# Minibinder substitutions against the olive S-protein homolog

The target is the S-protein homolog from Olea europaea subsp. europaea.

Target sequence: MGYKPIVYSKKFNINFVNDLSNPITVRCLRGDWTARTGVPPHGGVAQFSFDCKDRDKPPILAQMYTVDSYYDLSVDIDIQKGCKDCAERGCFWSVRQDGLYQLINGKWVKVGYWDPDR

Starting binder sequence: MKITLDGKTLTLEFPKDVNVDDYFMDEAEDLLNEIYPSAYAFGADFDDDNLPSFWSLEKRVDGDKKYLEVRMPGGDEDDFEEVKNYVLRLLQ

Structure prediction before any mutation:
């Protein structure tokens, strides 16, 4: 007889740092919920918090774009993975001119591109 | 319709059947982006190194109600009044 305790009471945070010289919007969507944050340039931060008891819900889609252009970065955030990896200190992304970076094991790793067709 | 301003958070509560769609959210974002330079200029004396965001806009459904929440950490009463009036105009 197998037994697996499951803990769903934790929350996790995701953080998007605007390392551009222009403001951005970060938009998160999940089903009927949506939130948008206007983020100052030069290190402004958008933070979103999620409840780990929602682990069976669809991934969170986060989109990042500037006010005056059609640049669009995106990332899907699985809630189970967020609860595993982002609960203690949160997870961090940096929006930069050449793409999207994620803080992994203390280092910024490029994980996305503004111009995927090039 | 219930409207509350608590600190820097403006909350609008609607019946669930009120249509708050992507067009509405896009129009609200456009206004907030016009206001943020003004709010930033007036709040530029922040001594705190943590200026997290100009504004946030959240839509959620809870039971038979729908909520729209607007935060402007650097906003003043005129900014919140402007947002409130614009949002009410969009709902007519």
């Amino acid at each position: 007889m197998g037994y697996k305790p499951i803990v769903y009471s934790k929350k996790f945070n995701i953080n998007f740092v605007n390392d551009l010289s222009n403001p951005i919007t970060v938009r998160c969507l999940r089903g009927d919920w949506t939130a948008r944050t206007g983020v100052p340039p030069h290190g402004g931060v958008a933070q979103f918090s999620f409840d780990c008891k929602d682990r069976d819900k669809p991934p969170i889609l986060a989109q990042m774009y500037t006010v005056d252009s059609y640049y669009d970065l995106s990332v899907d955030i699985d809630i189970q993975k967020g609860c595993k990896d982002c609960a203690e200190r949160g997870c961090f992304w940096s929006v930069r001119q050449d793409g999207l970076y994620q803080l992994i094991n203390g280092k910024w790793v490029k994980v996305g591109y503004w111009d995927p067709d090039r | 319709m219930k409207i509350t301003l608590d600190g820097k958070t403006l909350t609008l509560e609607f019946p669930k059947d009120v249509n708050v769609d992507d067009y509405f959210m896009d129009e609200a974002e456009d206004l907030l982006n016009e206001i943020y330079p003004s709010a930033y200029a007036f709040g530029a004396d922040f001594d705190d190194d943590n200026l997290p965001s100009f504004w946030s806009l959240e839509k959620r459904v809870d039971g038979d109600k729908k909520y729209l929440e607007v935060r402007m950490p650097g906003g003043d009463e005129d900014d919140f009044e402007e947002v409130k009036n614009y949002v009410l105009r969009l709902l007519q």

All structures and binding outcomes here are computed predictions, untested by experiment.

## F to S at position 54, S to H at position 56

Does this pair of binder substitutions weaken the interaction with the target?

No, the predicted interaction is essentially unaffected. In the binder's third strand, F54 packs against target P23 and G38 through P41, whereas S54 only grazes G38 and P40. H56 adds a hydrogen bond to target T37, which may offset the loss. The starting design remains the parent sequence.

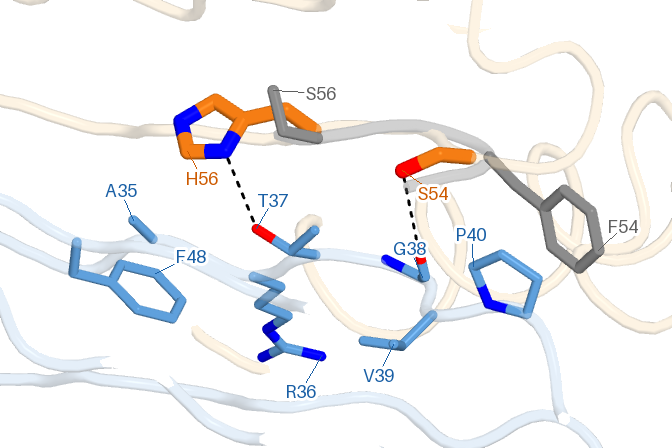
F to S at position 54 and S to H at position 56 near target T37 through P40, with old side chains gray, new ones orange and target residues blue. These views use one predicted model apiece and draw its polar contacts as dashes; the description keeps to bonds found in a majority of the models.

## L to F at position 57, E to M at position 58

What does this mutant do to the interaction?

It greatly loosens the modelled interaction. F57 keeps the strand's backbone hydrogen bond to target R36. M58 still packs on target W33 and A35 but loses the hydrogen bond E58 makes to W33. That loss or the bulk of F57 could be responsible.

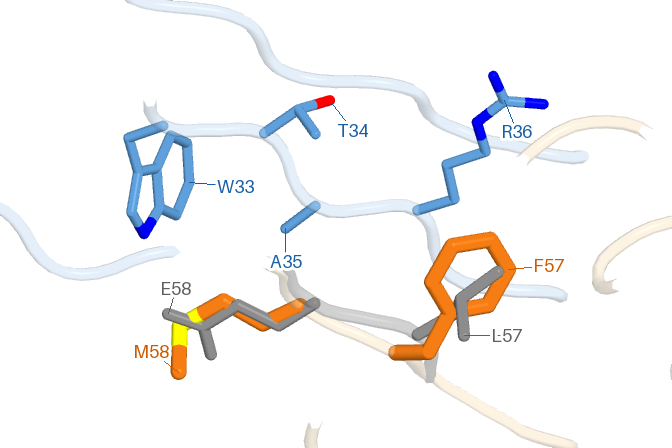
L to F at position 57 and E to M at position 58 beside target W33 through R36.

## F to G at position 54, D to N at position 76

Is this mutant affinity-enhancing, affinity-reducing or affinity-neutral?

Strongly affinity-reducing, by prediction. G54 retains only the backbone bond to target G38, and loop position 76 makes no steady contact either way. The binder shifts, gaining contacts elsewhere while its E29 loses hold of target T25. Since the S54 mutant holds up without the ring, glycine's flexibility may contribute.

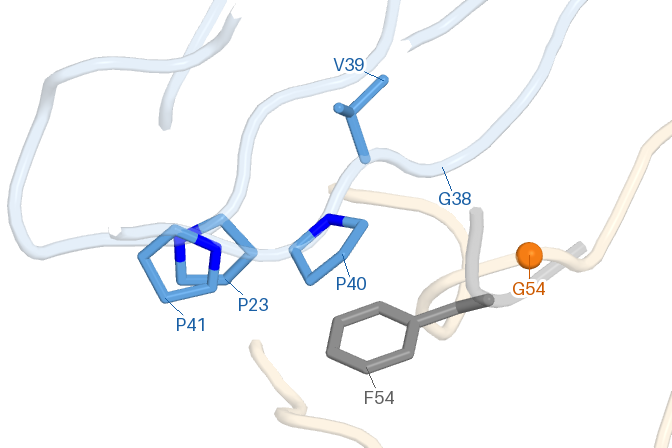
F to G at position 54 beside target P23 and G38 through P41.

## D to E at position 22, L to I at position 51

Do these substitutions render the binder less effective?

No, it is predicted to be more effective. In the binder's first helix, D22 hardly reaches target R36, while the longer E22 forms salt bridges with R27 and R36. Loop residue I51 packs on target P40, which L51 only brushes, although binder P52 loses its backbone bond to target V45. This mutant becomes the parent sequence.

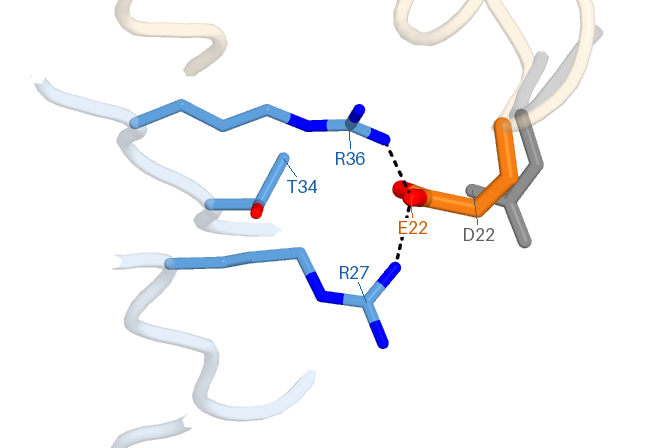
D to E at position 22 near target R27, T34 and R36.

## E to D at position 22, S to T at position 56

Does this mutant weaken the interaction?

No, modelled binding is about the same. D22 gives up the salt bridges to target R27 and R36, and T56, like serine, only skims target R36 and T37. The bridges therefore seem dispensable here, and the parent sequence stays.

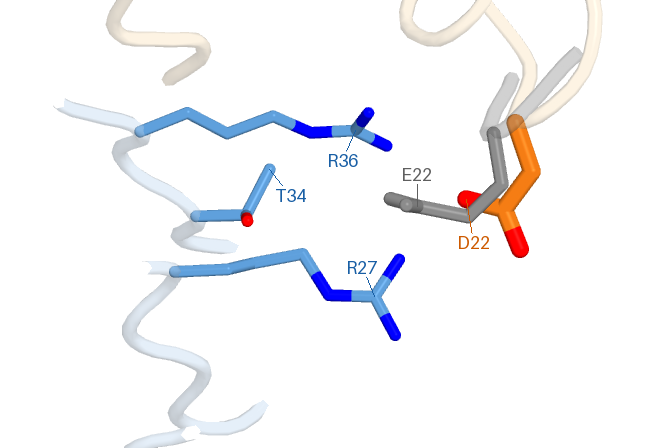
E to D at position 22 near target R27, T34 and R36.

## E to D at position 29, S to F at position 56

How does the interaction respond to this pair?

It is predicted to loosen drastically, with no reliable binding arrangement. In the parent sequence, helix residue E29 hydrogen-bonds to and packs on target T25 and Y65, and forms a salt bridge with R36. Aspartate may be too short for this network, or F56 may crowd the strand pairing.

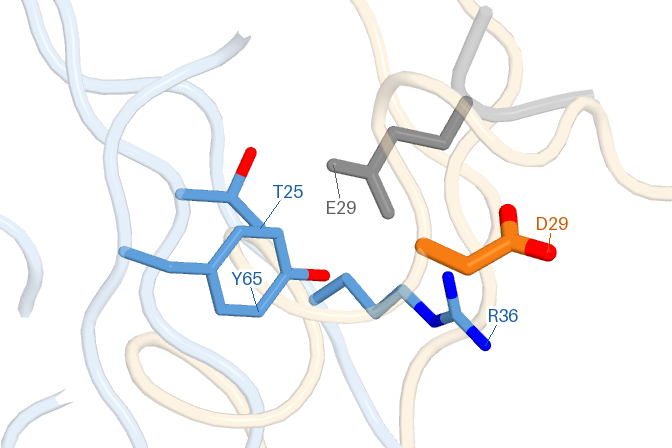
E to D at position 29 near target T25, R36 and Y65, with the mutant overlaid on the earlier design's pose.

## I to T at position 51, S to N at position 56

How would you categorise this mutant's effect on affinity?

Affinity-neutral in the model. T51 loses the packing on target P40, while N56 gains a hydrogen bond to target T37 and binder L57 now packs on target R36. These changes may cancel, and the parent sequence is kept.

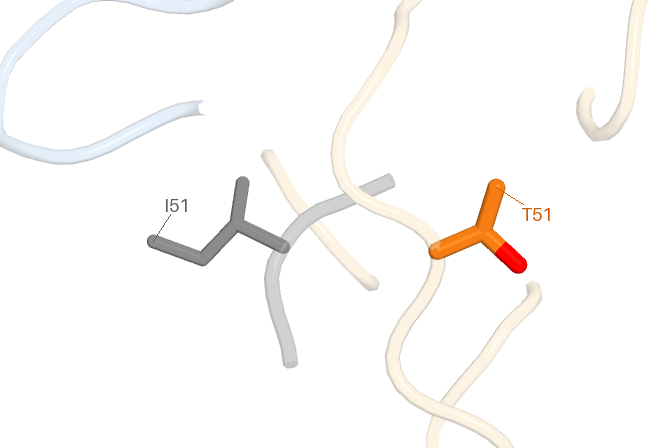
I to T at position 51, with the old binder overlaid on the new pose and no target residue close enough to draw.

## E to D at position 29, I to S at position 51

Is the binder less effective with these substitutions?

Yes, it is predicted to be far less effective. D29 keeps the salt bridge to target R36 and the hydrogen bond to Y65, but loses T25 and the packing on Y65. S51 makes no steady contact, and binder F54 leaves target P41. Because the T51 mutant tolerates losing P40, the shortened residue 29 is the likelier cause.

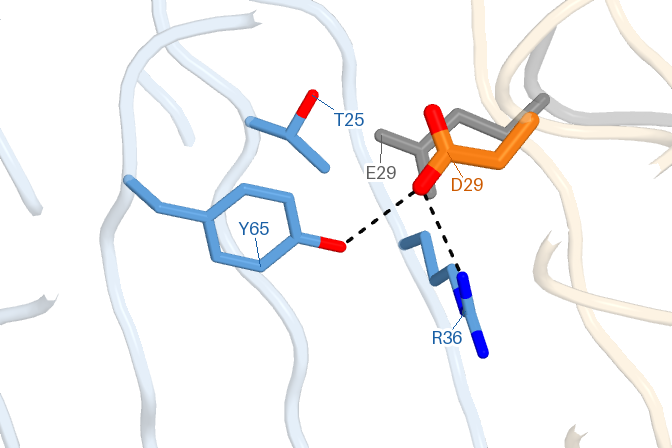
E to D at position 29 near target T25, R36 and Y65.

## F to Y at position 54, W to Y at position 55

Do these tyrosines weaken the interaction?

Yes, they weaken it in the model. Both keep their backbone bonds to target G38, but Y54 no longer packs on target P41, and Y55 loses tryptophan's packing on target R36. The smaller ring at 55 or the added hydroxyl at 54 may suit this surface less well.

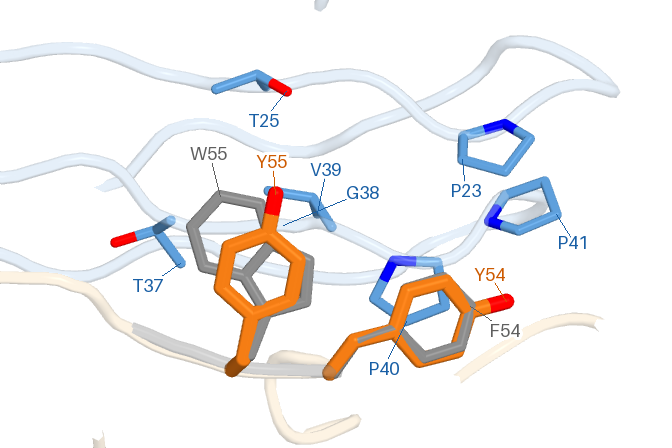
F to Y at position 54 and W to Y at position 55 near target P23, T25 and T37 through P41.

## M to S at position 25, E to Y at position 29

What happens to the interaction in this mutant?

The prediction is a far looser interaction, without a trustworthy pose. Helix residue M25 only lightly touches target T34 and R36 in the parent sequence, so suspicion falls on Y29, whose bulky, uncharged ring cannot form a salt bridge with R36.

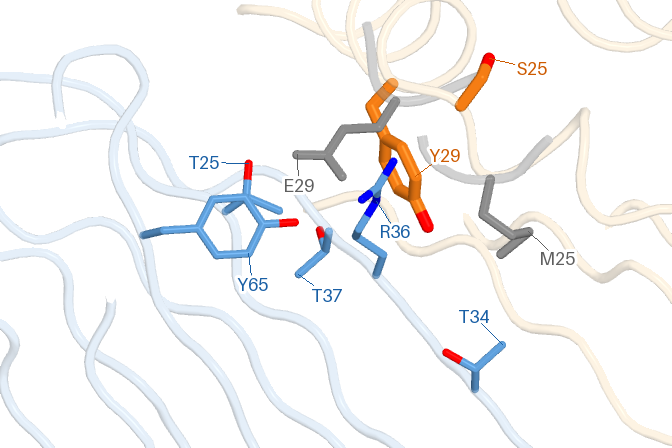
M to S at position 25 and E to Y at position 29 near target T25, T34, R36, T37 and Y65.

## M to F at position 25, I to L at position 51

Does this pair enhance affinity, reduce it or leave it unchanged?

It reduces predicted affinity. F25 gains packing on target R36, but L51 loses target P40 and merely brushes V45. The ring might disturb R36, which several binder acids engage, though the contacts do not settle the cause.

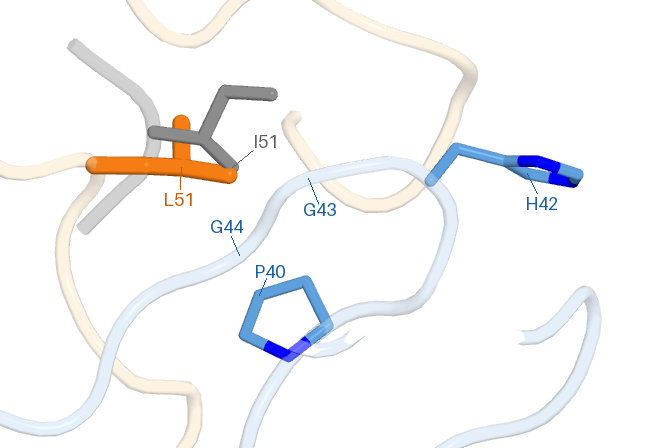
I to L at position 51 near target P40, H42, G43 and G44.

## E to Q at position 29, I to V at position 51

Does this mutant bind less effectively?

Yes, according to the model. Q29 hydrogen-bonds to target R36 and Y65 but lacks the salt bridge and the contact with T25. The smaller V51 loses target P40, and binder F54 loses target P41. Glutamine matches glutamate's length, so charge may matter too.

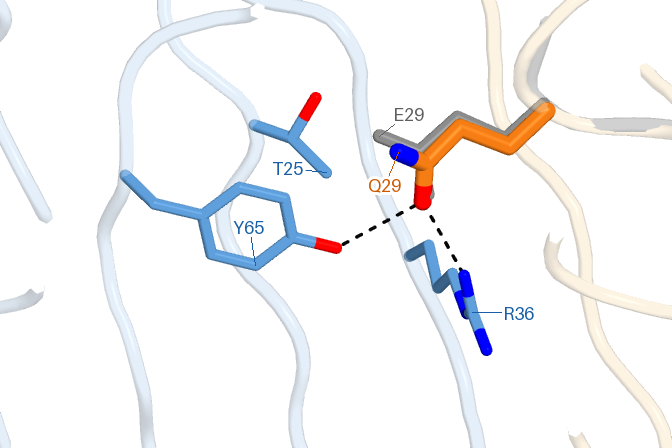
E to Q at position 29 near target T25, R36 and Y65.

## S to H at position 56, L to I at position 57

Do these substitutions weaken the interaction?

No, the predicted interaction tightens. H56 hydrogen-bonds to target T37 and packs on F48, where serine makes only glancing contact with the target. I57 keeps the backbone bond to target R36 and adds packing on it, and its beta-branched shape generally suits strands. Binder M25 also settles against target T34. Neither substitution can be credited alone, and this mutant becomes the parent sequence.

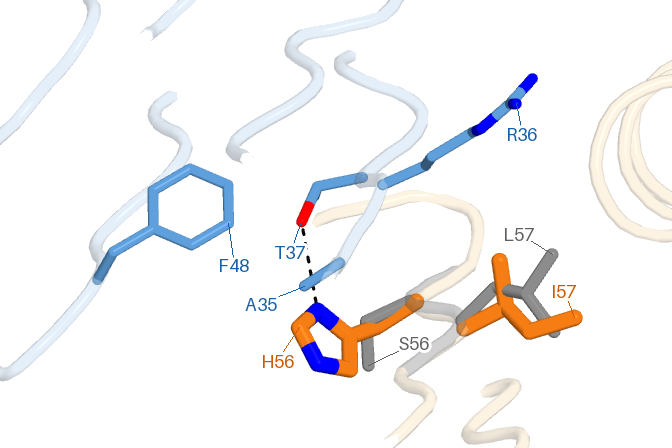
S to H at position 56 and L to I at position 57 beside target A35, R36, T37 and F48.

## E to L at position 29, K to R at position 59

What does this pair do to the interaction?

It loosens it sharply in the model. L29 packs on target R36 but cannot make glutamate's salt bridge or its hydrogen bonds to T25 and Y65. R59 keeps lysine's strand contacts with target T34 and adds a hydrogen bond to the D32 backbone, so position 29 is the more probable cause.

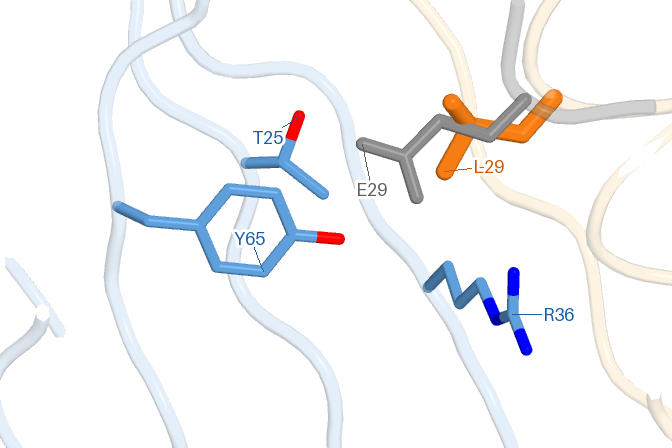
E to L at position 29 near target T25, R36 and Y65.

## S to A at position 53, G to D at position 74

In which affinity category does this mutant belong?

It is predicted to be affinity-neutral. Like serine, A53 only grazes target T37, G38, P40 and V45, and loop position 74 has no steady contact. Binder I51 gains packing on target G43 without evident benefit. The parent sequence stands.

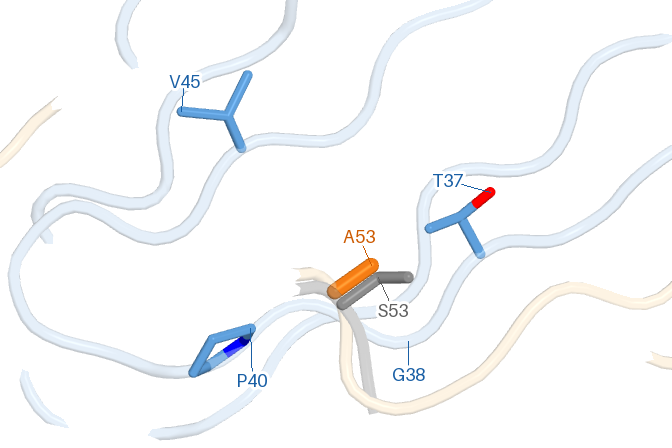
S to A at position 53 near target T37, G38, P40 and V45.

## E to Q at position 22, Y to K at position 36

Do these substitutions make the binder less effective?

No, it is expected to be about equally effective. Q22 loses the salt bridges to target R27 and R36, again suggesting they are optional. Binder position 36, in the first helix, makes no steady contact with either side chain. The parent sequence is retained.

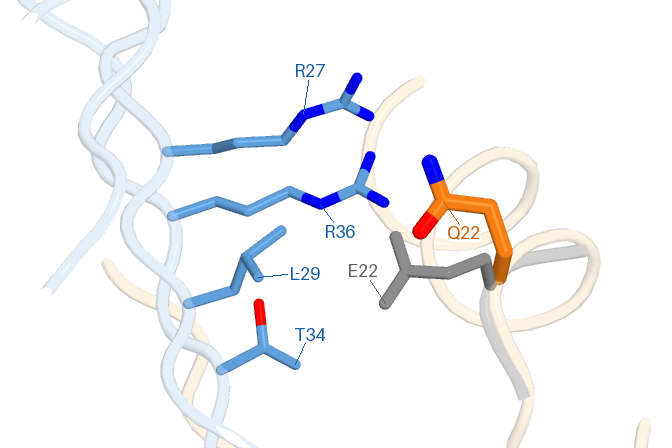
E to Q at position 22 near target R27, L29, T34 and R36.

## What the target wants from a binder

The best design, predicted to bind better than the start, carries D to E at position 22, L to I at position 51, S to H at position 56 and L to I at position 57.

Its sequence: MKITLDGKTLTLEFPKDVNVDEYFMDEAEDLLNEIYPSAYAFGADFDDDNIPSFWHIEKRVDGDKKYLEVRMPGGDEDDFEEVKNYVLRLLQ

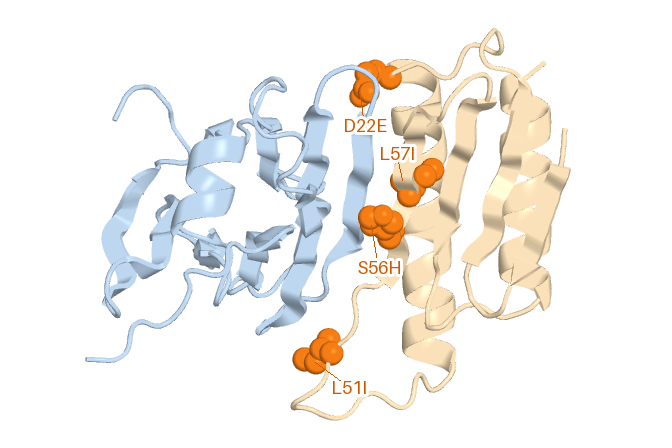
The final complex, with the target pale blue, the binder pale orange and side chains that differ from the start as orange spheres.

The predictions favor a binder strand, positions 54 to 59, paired with target T34 through G38. Along it they favor aromatic F54 and W55, H56 to hydrogen-bond with target T37 and pack on F48, branched I57 against target R36, and E58 to hydrogen-bond with target W33.

On the helix, they most consistently favor E29, whose length and charge link target T25, R36 and Y65. Every mutant replacing it fares worse, though each carries a second substitution. Binder D26 and E22 also pair with target R36, but E22 appears optional, as does the packing of binder I51 on target P40.

The predictions disfavor replacing E29 and, with less certainty about the individual substitutions, glycine at 54, tyrosines at 54 and 55, methionine at 58, and phenylalanine at 25, 56 or 57.